# Mutating a minibinder against a gammaproteobacterial cytoplasmic protein

Target, a cytoplasmic protein from Gammaproteobacteria: MPDYGEKKEQPVADRFLEIPWDALETDILHALVEEFVSREGTDYGSVELSLAEKAEQVISGVKNKRYVILFDQEMQSCHVADKNNWDDSVKRGL

Starting binder: MTERERYLRRLRRRFRRRARRGVRRYRRRHPGVSEASITRRVEKVLRRIVEKPTTLETLRSASIVFGAFVKRGDLEILDRFLASLQ

Backbone model:
């Protein structure tokens, strides 16, 4: 029997769960943000910000809903993501 | 003792000590649901984590979702996390 009709994992909303930022302990929020800065941290703006300064900008962005915190059910991991990229993925069904 | 074992021990201790807060917060919004029912669902998550080897990254995520439950009574977050472990 083929798996035809399986969801094919297209809905990203079925894979990822948004975690409210204010539910996280501060040190955990900072850890996730620092990981995001390190992965995305190529500084094309040429501003010499420390990791801590970049992290504070991202934390402000999380609080202002420019970024979201996602739990990835397949990877069983949490990460920070760009809100616009997340919203686009939801609209496309990715 | 490994990092995983240390993290799991801290998670279990924090969970058992603090889960009652999440249960009370959930019941405030859903007064018809028994505390025992909610507690069984929460314990199912903890038991699943203990019985199956999990990475440090997964254990950190468990801590995050337990924290959300403790702080906000958000039981759906725990249910979705449990589903991810199956």
């Amino acid at each position: 029997m083929p798996d035809y009709g399986e969801k094919k994992e297209q809905p990203v909303a079925d894979r990822f769960l948004e975690i409210p930022w204010d539910a996280l302990e501060t040190d955990i929020l900072h850890a996730l943000v620092e990981e995001f800065v390190s992965r995305e941290g190529t500084d094309y703006g040429s501003v010499e910000l420390s990791l801590a300064e970049k992290a504070e900008q991202v934390i402000s962005g999380v609080k202002n809903k420019r970024y979201v915190i996602l739990f990835d059910q397949e990877m069983q991991s949490c990460h920070v993501a760009d809100k616009n990229n997340w919203d686009d993925s939801v609209k496309r069904g990715l | 003792m490994t990092e995983r074992e240390r993290y799991l021990r801290r998670l279990r201790r924090r969970f058992r000590r603090r889960a009652r807060r999440g249960v009370r917060r959930y019941r405030r919004r859903h007064p018809g649901v028994s505390e025992a029912s909610i507690t069984r669902r929460v314990e199912k998550v903890l038991r699943r984590i203990v019985e199956k080897p999990t990475t440090l990254e997964t254990l950190r995520s468990a801590s995050i979702v337990f924290g959300a439950f403790v702080k906000r009574g958000d039981l759906e977050i725990l249910d979705r996390f449990l589903a991810s472990l199956q």

All structures and outcomes described here were predicted by computation, and none was measured.

## K71R+L85E

K71R+L85E scored far below the starting design, which remained the incumbent. Binder K71, on helix 3, had rested against target A23, while L85, on helix 4, grazed target Q76. The variant could not be placed reliably on the target. Swapping leucine for a charged residue was the bigger chemical change, but either mutation could have been responsible.

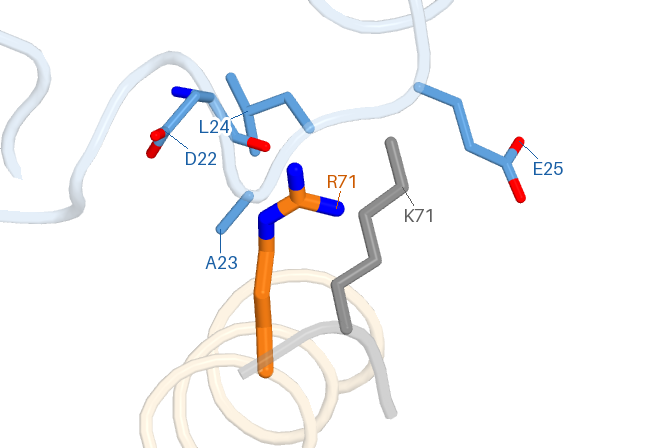
K71R near target D22, A23, L24 and E25, with the old side chain gray, the new one orange and target residues blue. These views use one predicted model apiece and draw its polar contacts as dashes; the text goes by what most predictions agree on, which may be fewer bonds.

## E57K

E57K was predicted to weaken binding greatly and was dropped. The helix 3 glutamate had leaned on target S77, and with lysine there, no dependable complex emerged. The charge reversal may have mattered, although that modest contact did not explain so large a loss.

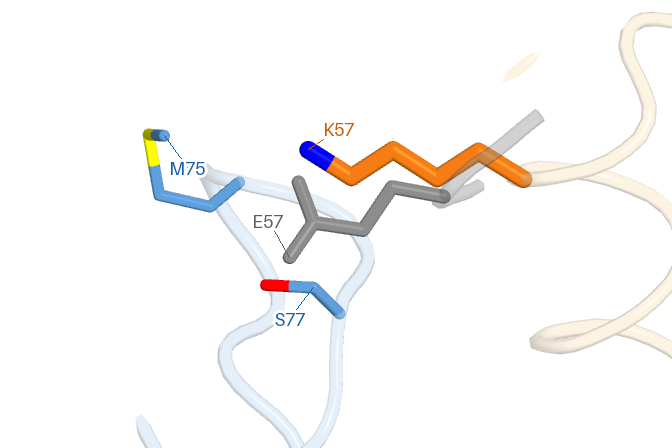
E57K beside target M75 and S77.

## S63E+R72Y

S63E+R72Y scored above the incumbent and replaced it. On helix 3, E63 lay against target I28, which the shorter serine had hardly reached. Y72 exchanged arginine's salt bridge to target D22 for packing and a hydrogen bond, and stayed against target P20, while binder K71 left target A23. Aromatic rings often sit well on proline, which may have helped, but neither mutation was tested alone.

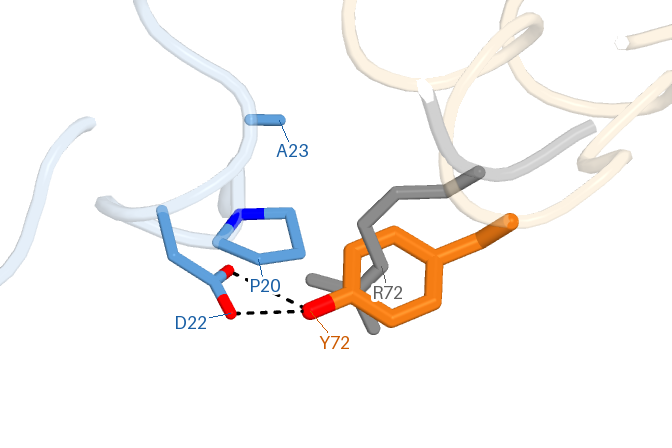
R72Y with target P20, D22 and A23.

## I77Y

Adding I77Y was predicted to strengthen binding, and it was carried forward. On helix 4, tyrosine kept isoleucine's contacts with target L17 and I19 and extended to P20. Binder K71 also returned to target A23. The larger side chain probably covered more of this nonpolar patch, where a target strand runs into a loop.

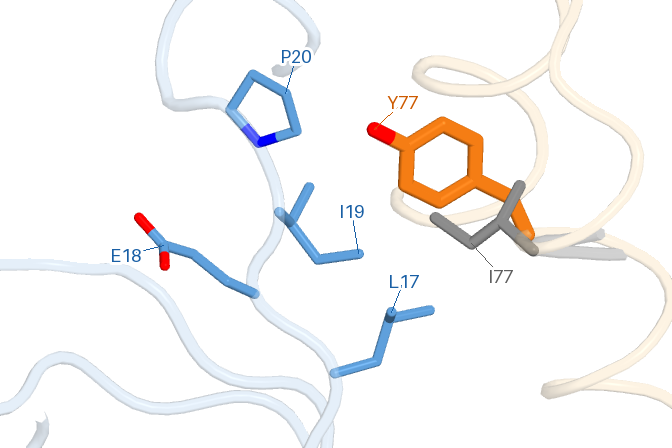
I77Y alongside target L17, E18, I19 and P20.

## I64T+R80E

I64T+R80E scored far below the incumbent and was discarded. Binder I64, on helix 3, had nestled among target I19, L24, I28 and C78. R80, on helix 4, had hydrogen-bonded to target Q73 and the backbone of A13, D14 and F16.

The variant gave no trustworthy complex, and both mutations were plausible causes. Threonine is small and polar for such a greasy site, and glutamate cannot donate hydrogen bonds to backbone carbonyls as arginine does.

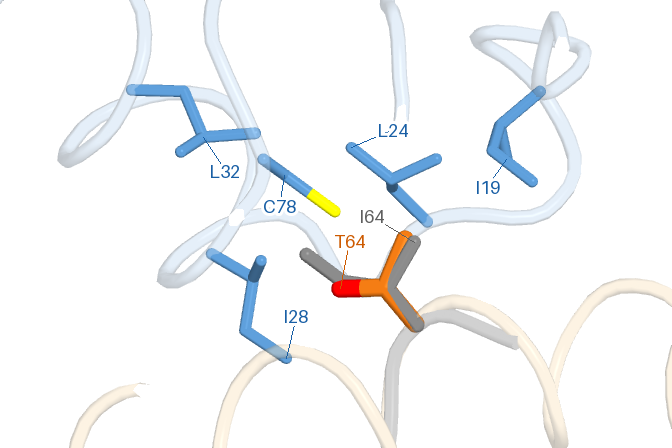
I64T amid target I19, L24, I28, L32 and C78.

## R14K+G67Q

With R14K+G67Q, the design scored above the incumbent and took its place. G67, on helix 3, had only brushed target A23. Glutamine reached across target L24 and E25, hydrogen-bonding to both the backbone and side chain of E25. On helix 1, K14 formed a salt bridge to the same glutamate, whereas R14 had made no lasting contact.

Binder R18 also regained its bridge to E25, and A68 met target P20. These gains apparently outweighed binder E63 approaching the like-charged E25, R60 leaving target I28 and K71 leaving target D22.

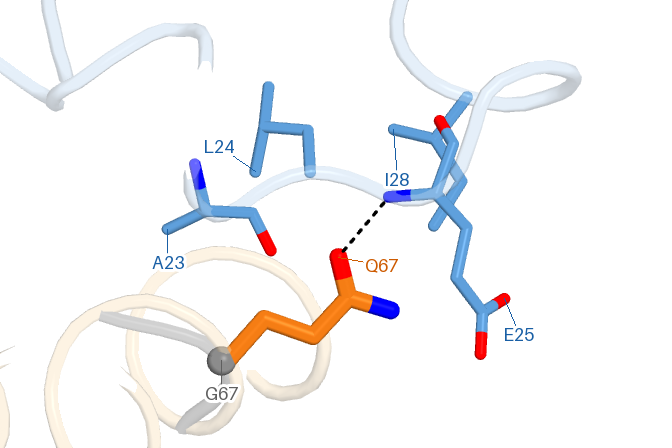
G67Q facing target A23, L24, E25 and I28.

## R18M+A68I

R18M+A68I was predicted to weaken binding, so the incumbent stayed. Methionine gave up the helix 1 salt bridge to target E25. On helix 3, isoleucine added target I19 and A23 to alanine's contact with P20, but contacts shifted elsewhere, including the loss of binder R80's bond to the backbone of target A13. The missing charge or crowding at position 68 could have offset the extra packing.

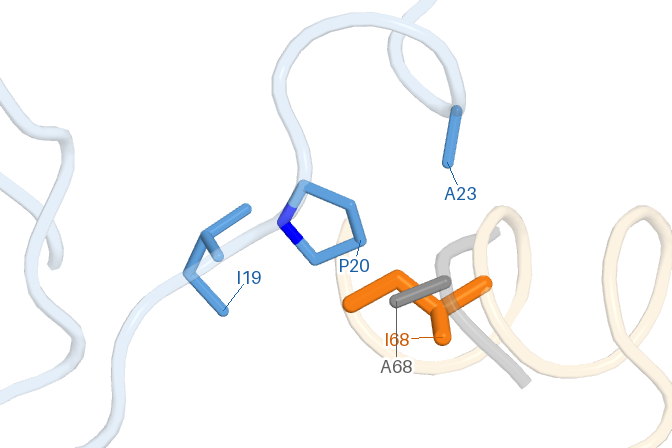
A68I next to target I19, P20 and A23.

## E57T+S61G

The helix 3 pair E57T+S61G scored far below the incumbent and was rejected. T57 still touched target S77. Binder S61 had sat against target F71 and hydrogen-bonded to the backbone of Q76 and C78, but glycine only skimmed these residues. Losing a hydroxyl anchored to the target strand was a plausible cause, and glycine also tends to destabilize helices. A cost from removing E57 remained possible.

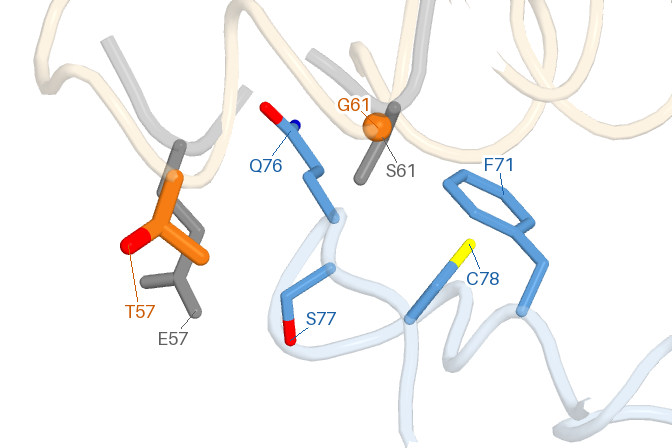
S61G and E57T with target F71, Q76, S77 and C78.

## Q67I+F81Y

Q67I+F81Y was predicted to weaken binding sharply and was not kept. No reliable bound arrangement was found, leaving only the old contacts to reason from. Isoleucine could not reproduce glutamine's hydrogen bonds to target E25. On helix 4, tyrosine added a hydroxyl to a ring that had lain against target F71, possibly burying a polar group without a partner.

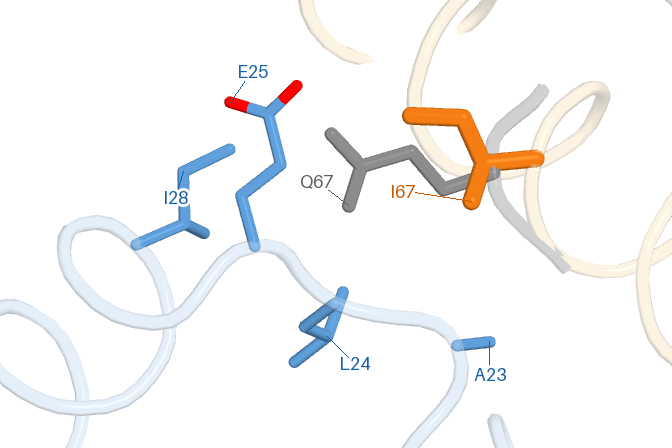
Q67I near target A23, L24, E25 and I28.

## R60K+E63G

R60K+E63G scored below the incumbent, which was retained. Neither new helix 3 residue kept a stable hold on the target, so R60's salt bridge to target E35 and E63's contact with target I28 disappeared. Binder Q67 also lost its bond to the side chain of target E25. Lysine preserved the charge but perhaps lacked arginine's reach, and any relief of repulsion between E63 and E25 seemed too small to compensate.

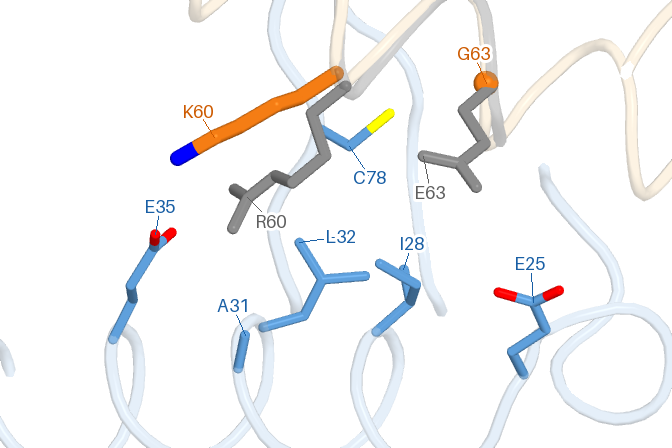
R60K and E63G with target E25, I28, A31, L32, E35 and C78.

## R60Q+Q67N

R60Q+Q67N was predicted to weaken binding and was set aside. Neutral Q60 lost the bridge to target E35. N67, a methylene shorter than glutamine, settled on target A23 and its backbone instead of L24 and E25, and binder R18 also let go of E25. Length therefore seemed to matter at position 67, although its effect could not be separated from that of R60Q.

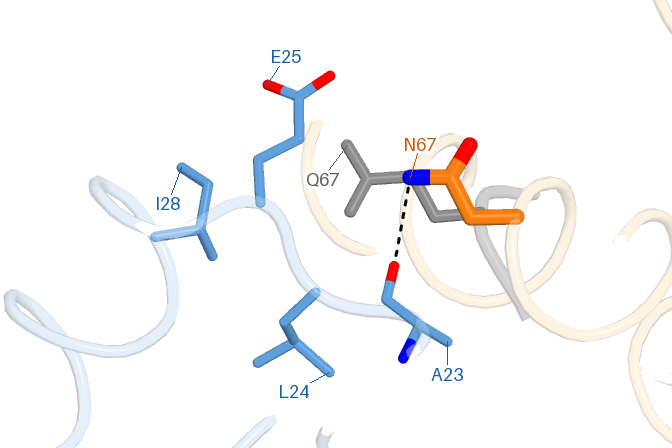
Q67N beside target A23, L24, E25 and I28.

## K14R+I49L

K14R+I49L scored about level with the incumbent, which stayed. Arginine now bridged to target E25 just as lysine had, and position 49, on helix 2, made no persistent contact in either form. Either positive residue appeared to serve at position 14, suggesting that G67Q had supplied most of the gain from R14K+G67Q.

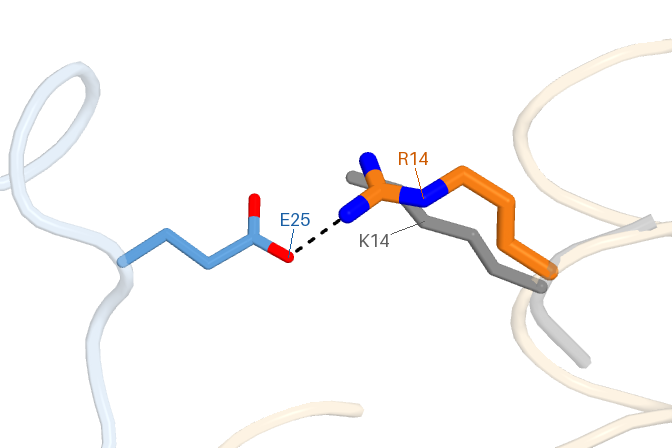
K14R facing target E25.

## E76L+R80K

Predicted binding was essentially unchanged by E76L+R80K, and neither mutation was adopted. On helix 4, leucine settled against target L17, which glutamate had scarcely met. K80 lost arginine's bonds to the backbone of target A13, D14 and F16, but formed a salt bridge with D14 and stayed against L17 and Q73. The gains and losses may have cancelled.

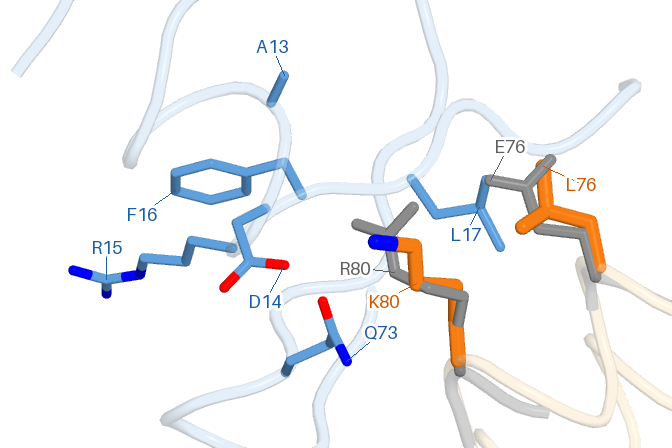
R80K and E76L with target A13, D14, R15, F16, L17 and Q73.

## R60M+L85E

R60M+L85E scored far below the incumbent and was discarded. Methionine traded the salt bridge to target E35 for nonpolar contact with I28 and L32. E85, like leucine, only grazed target Q76, but nearby hydrogen bonds rearranged: binder T58 switched from that residue's side chain to its backbone, S61 lost its bond there, and S84 gained one to the side chain. Both variants containing L85E had fared very poorly, casting suspicion on it without isolating it.

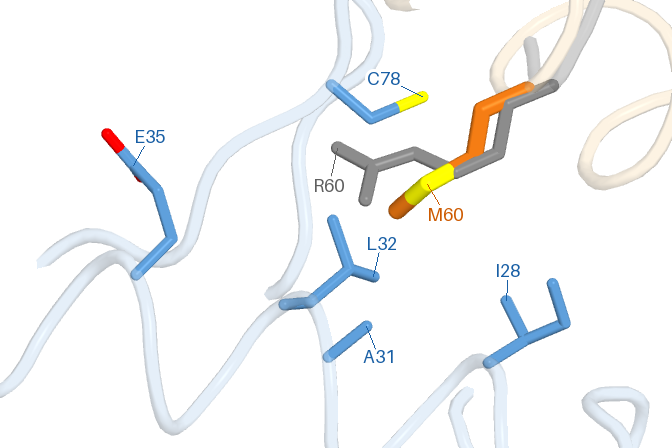
R60M among target I28, A31, L32, E35 and C78.

## T58H+R80K

T58H+R80K was predicted to weaken binding severely, leaving the incumbent in place. On helix 3, histidine still touched target Q76 but lacked threonine's hydrogen bond. K80 retained only its packing against target L17 and Q73, with no bridge to D14 this time. The earlier tolerance of R80K pointed toward T58H, although E76L might have masked a cost of lysine in that variant.

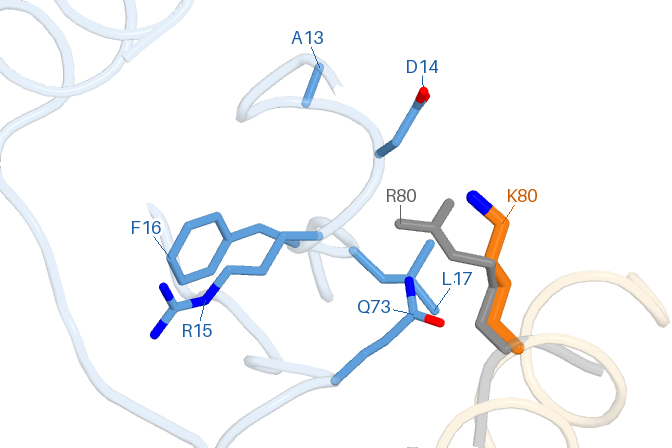
R80K near target A13, D14, R15, F16, L17 and Q73.

## Y72A+Y77G

Y72A+Y77G scored far below the incumbent and was rejected. The binder's tyrosines had together covered target L17, I19, P20 and D22, and the variant had no convincing placement. Stripping away that cover probably hurt, and glycine may also have loosened helix 4.

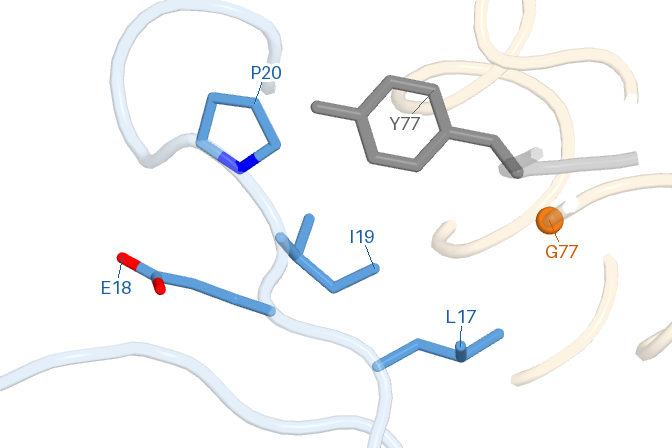
Y77G beside target L17, E18, I19 and P20.

## S63E+R72Y+I77Y+R14K+G67Q

The best design overall carried S63E+R72Y+I77Y+R14K+G67Q. It scored far above the start, and its interface was predicted with confidence.

Final binder: MTERERYLRRLRRKFRRRARRGVRRYRRRHPGVSEASITRRVEKVLRRIVEKPTTLETLRSAEIVFQAFVKYGDLEYLDRFLASLQ

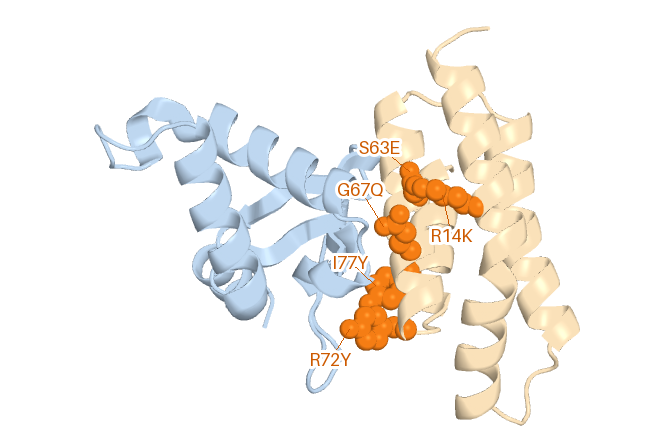
The whole final complex, with the target pale blue, the binder pale orange and side chains that differ from the start as orange spheres.

## What this target wants from a binder

The predictions favored a nonpolar center built from helices 3 and 4. Binder I64 sat among target I19, L24, I28, L32 and C78, while V65 and F81 met target F71. Tyrosines at binder positions 72 and 77 covered target P20, with the clearest evidence for Y77, which was tested alone.

Around that center, the favored side chains were polar and matched in length to their partners. Small hydroxyl residues at binder 58 and 61 bonded to the target's Q76–C78 strand, glutamine at 67 reached target E25, and arginine at 60 paired with target E35. Positive residues at binder 14 and 18 also engaged E25, with lysine or arginine serving at 14. Arginine at 80 held the target backbone, and lysine matched it only alongside E76L.

The predictions argued directly against lysine at binder 57. With less certainty, because the mutations came in pairs, they disfavored glutamate at 80 or 85, added polarity at 64 or 81, more bulk at 58 or 68, shrinking the tyrosines, and giving up the polar contacts at 18, 60, 61 or 67.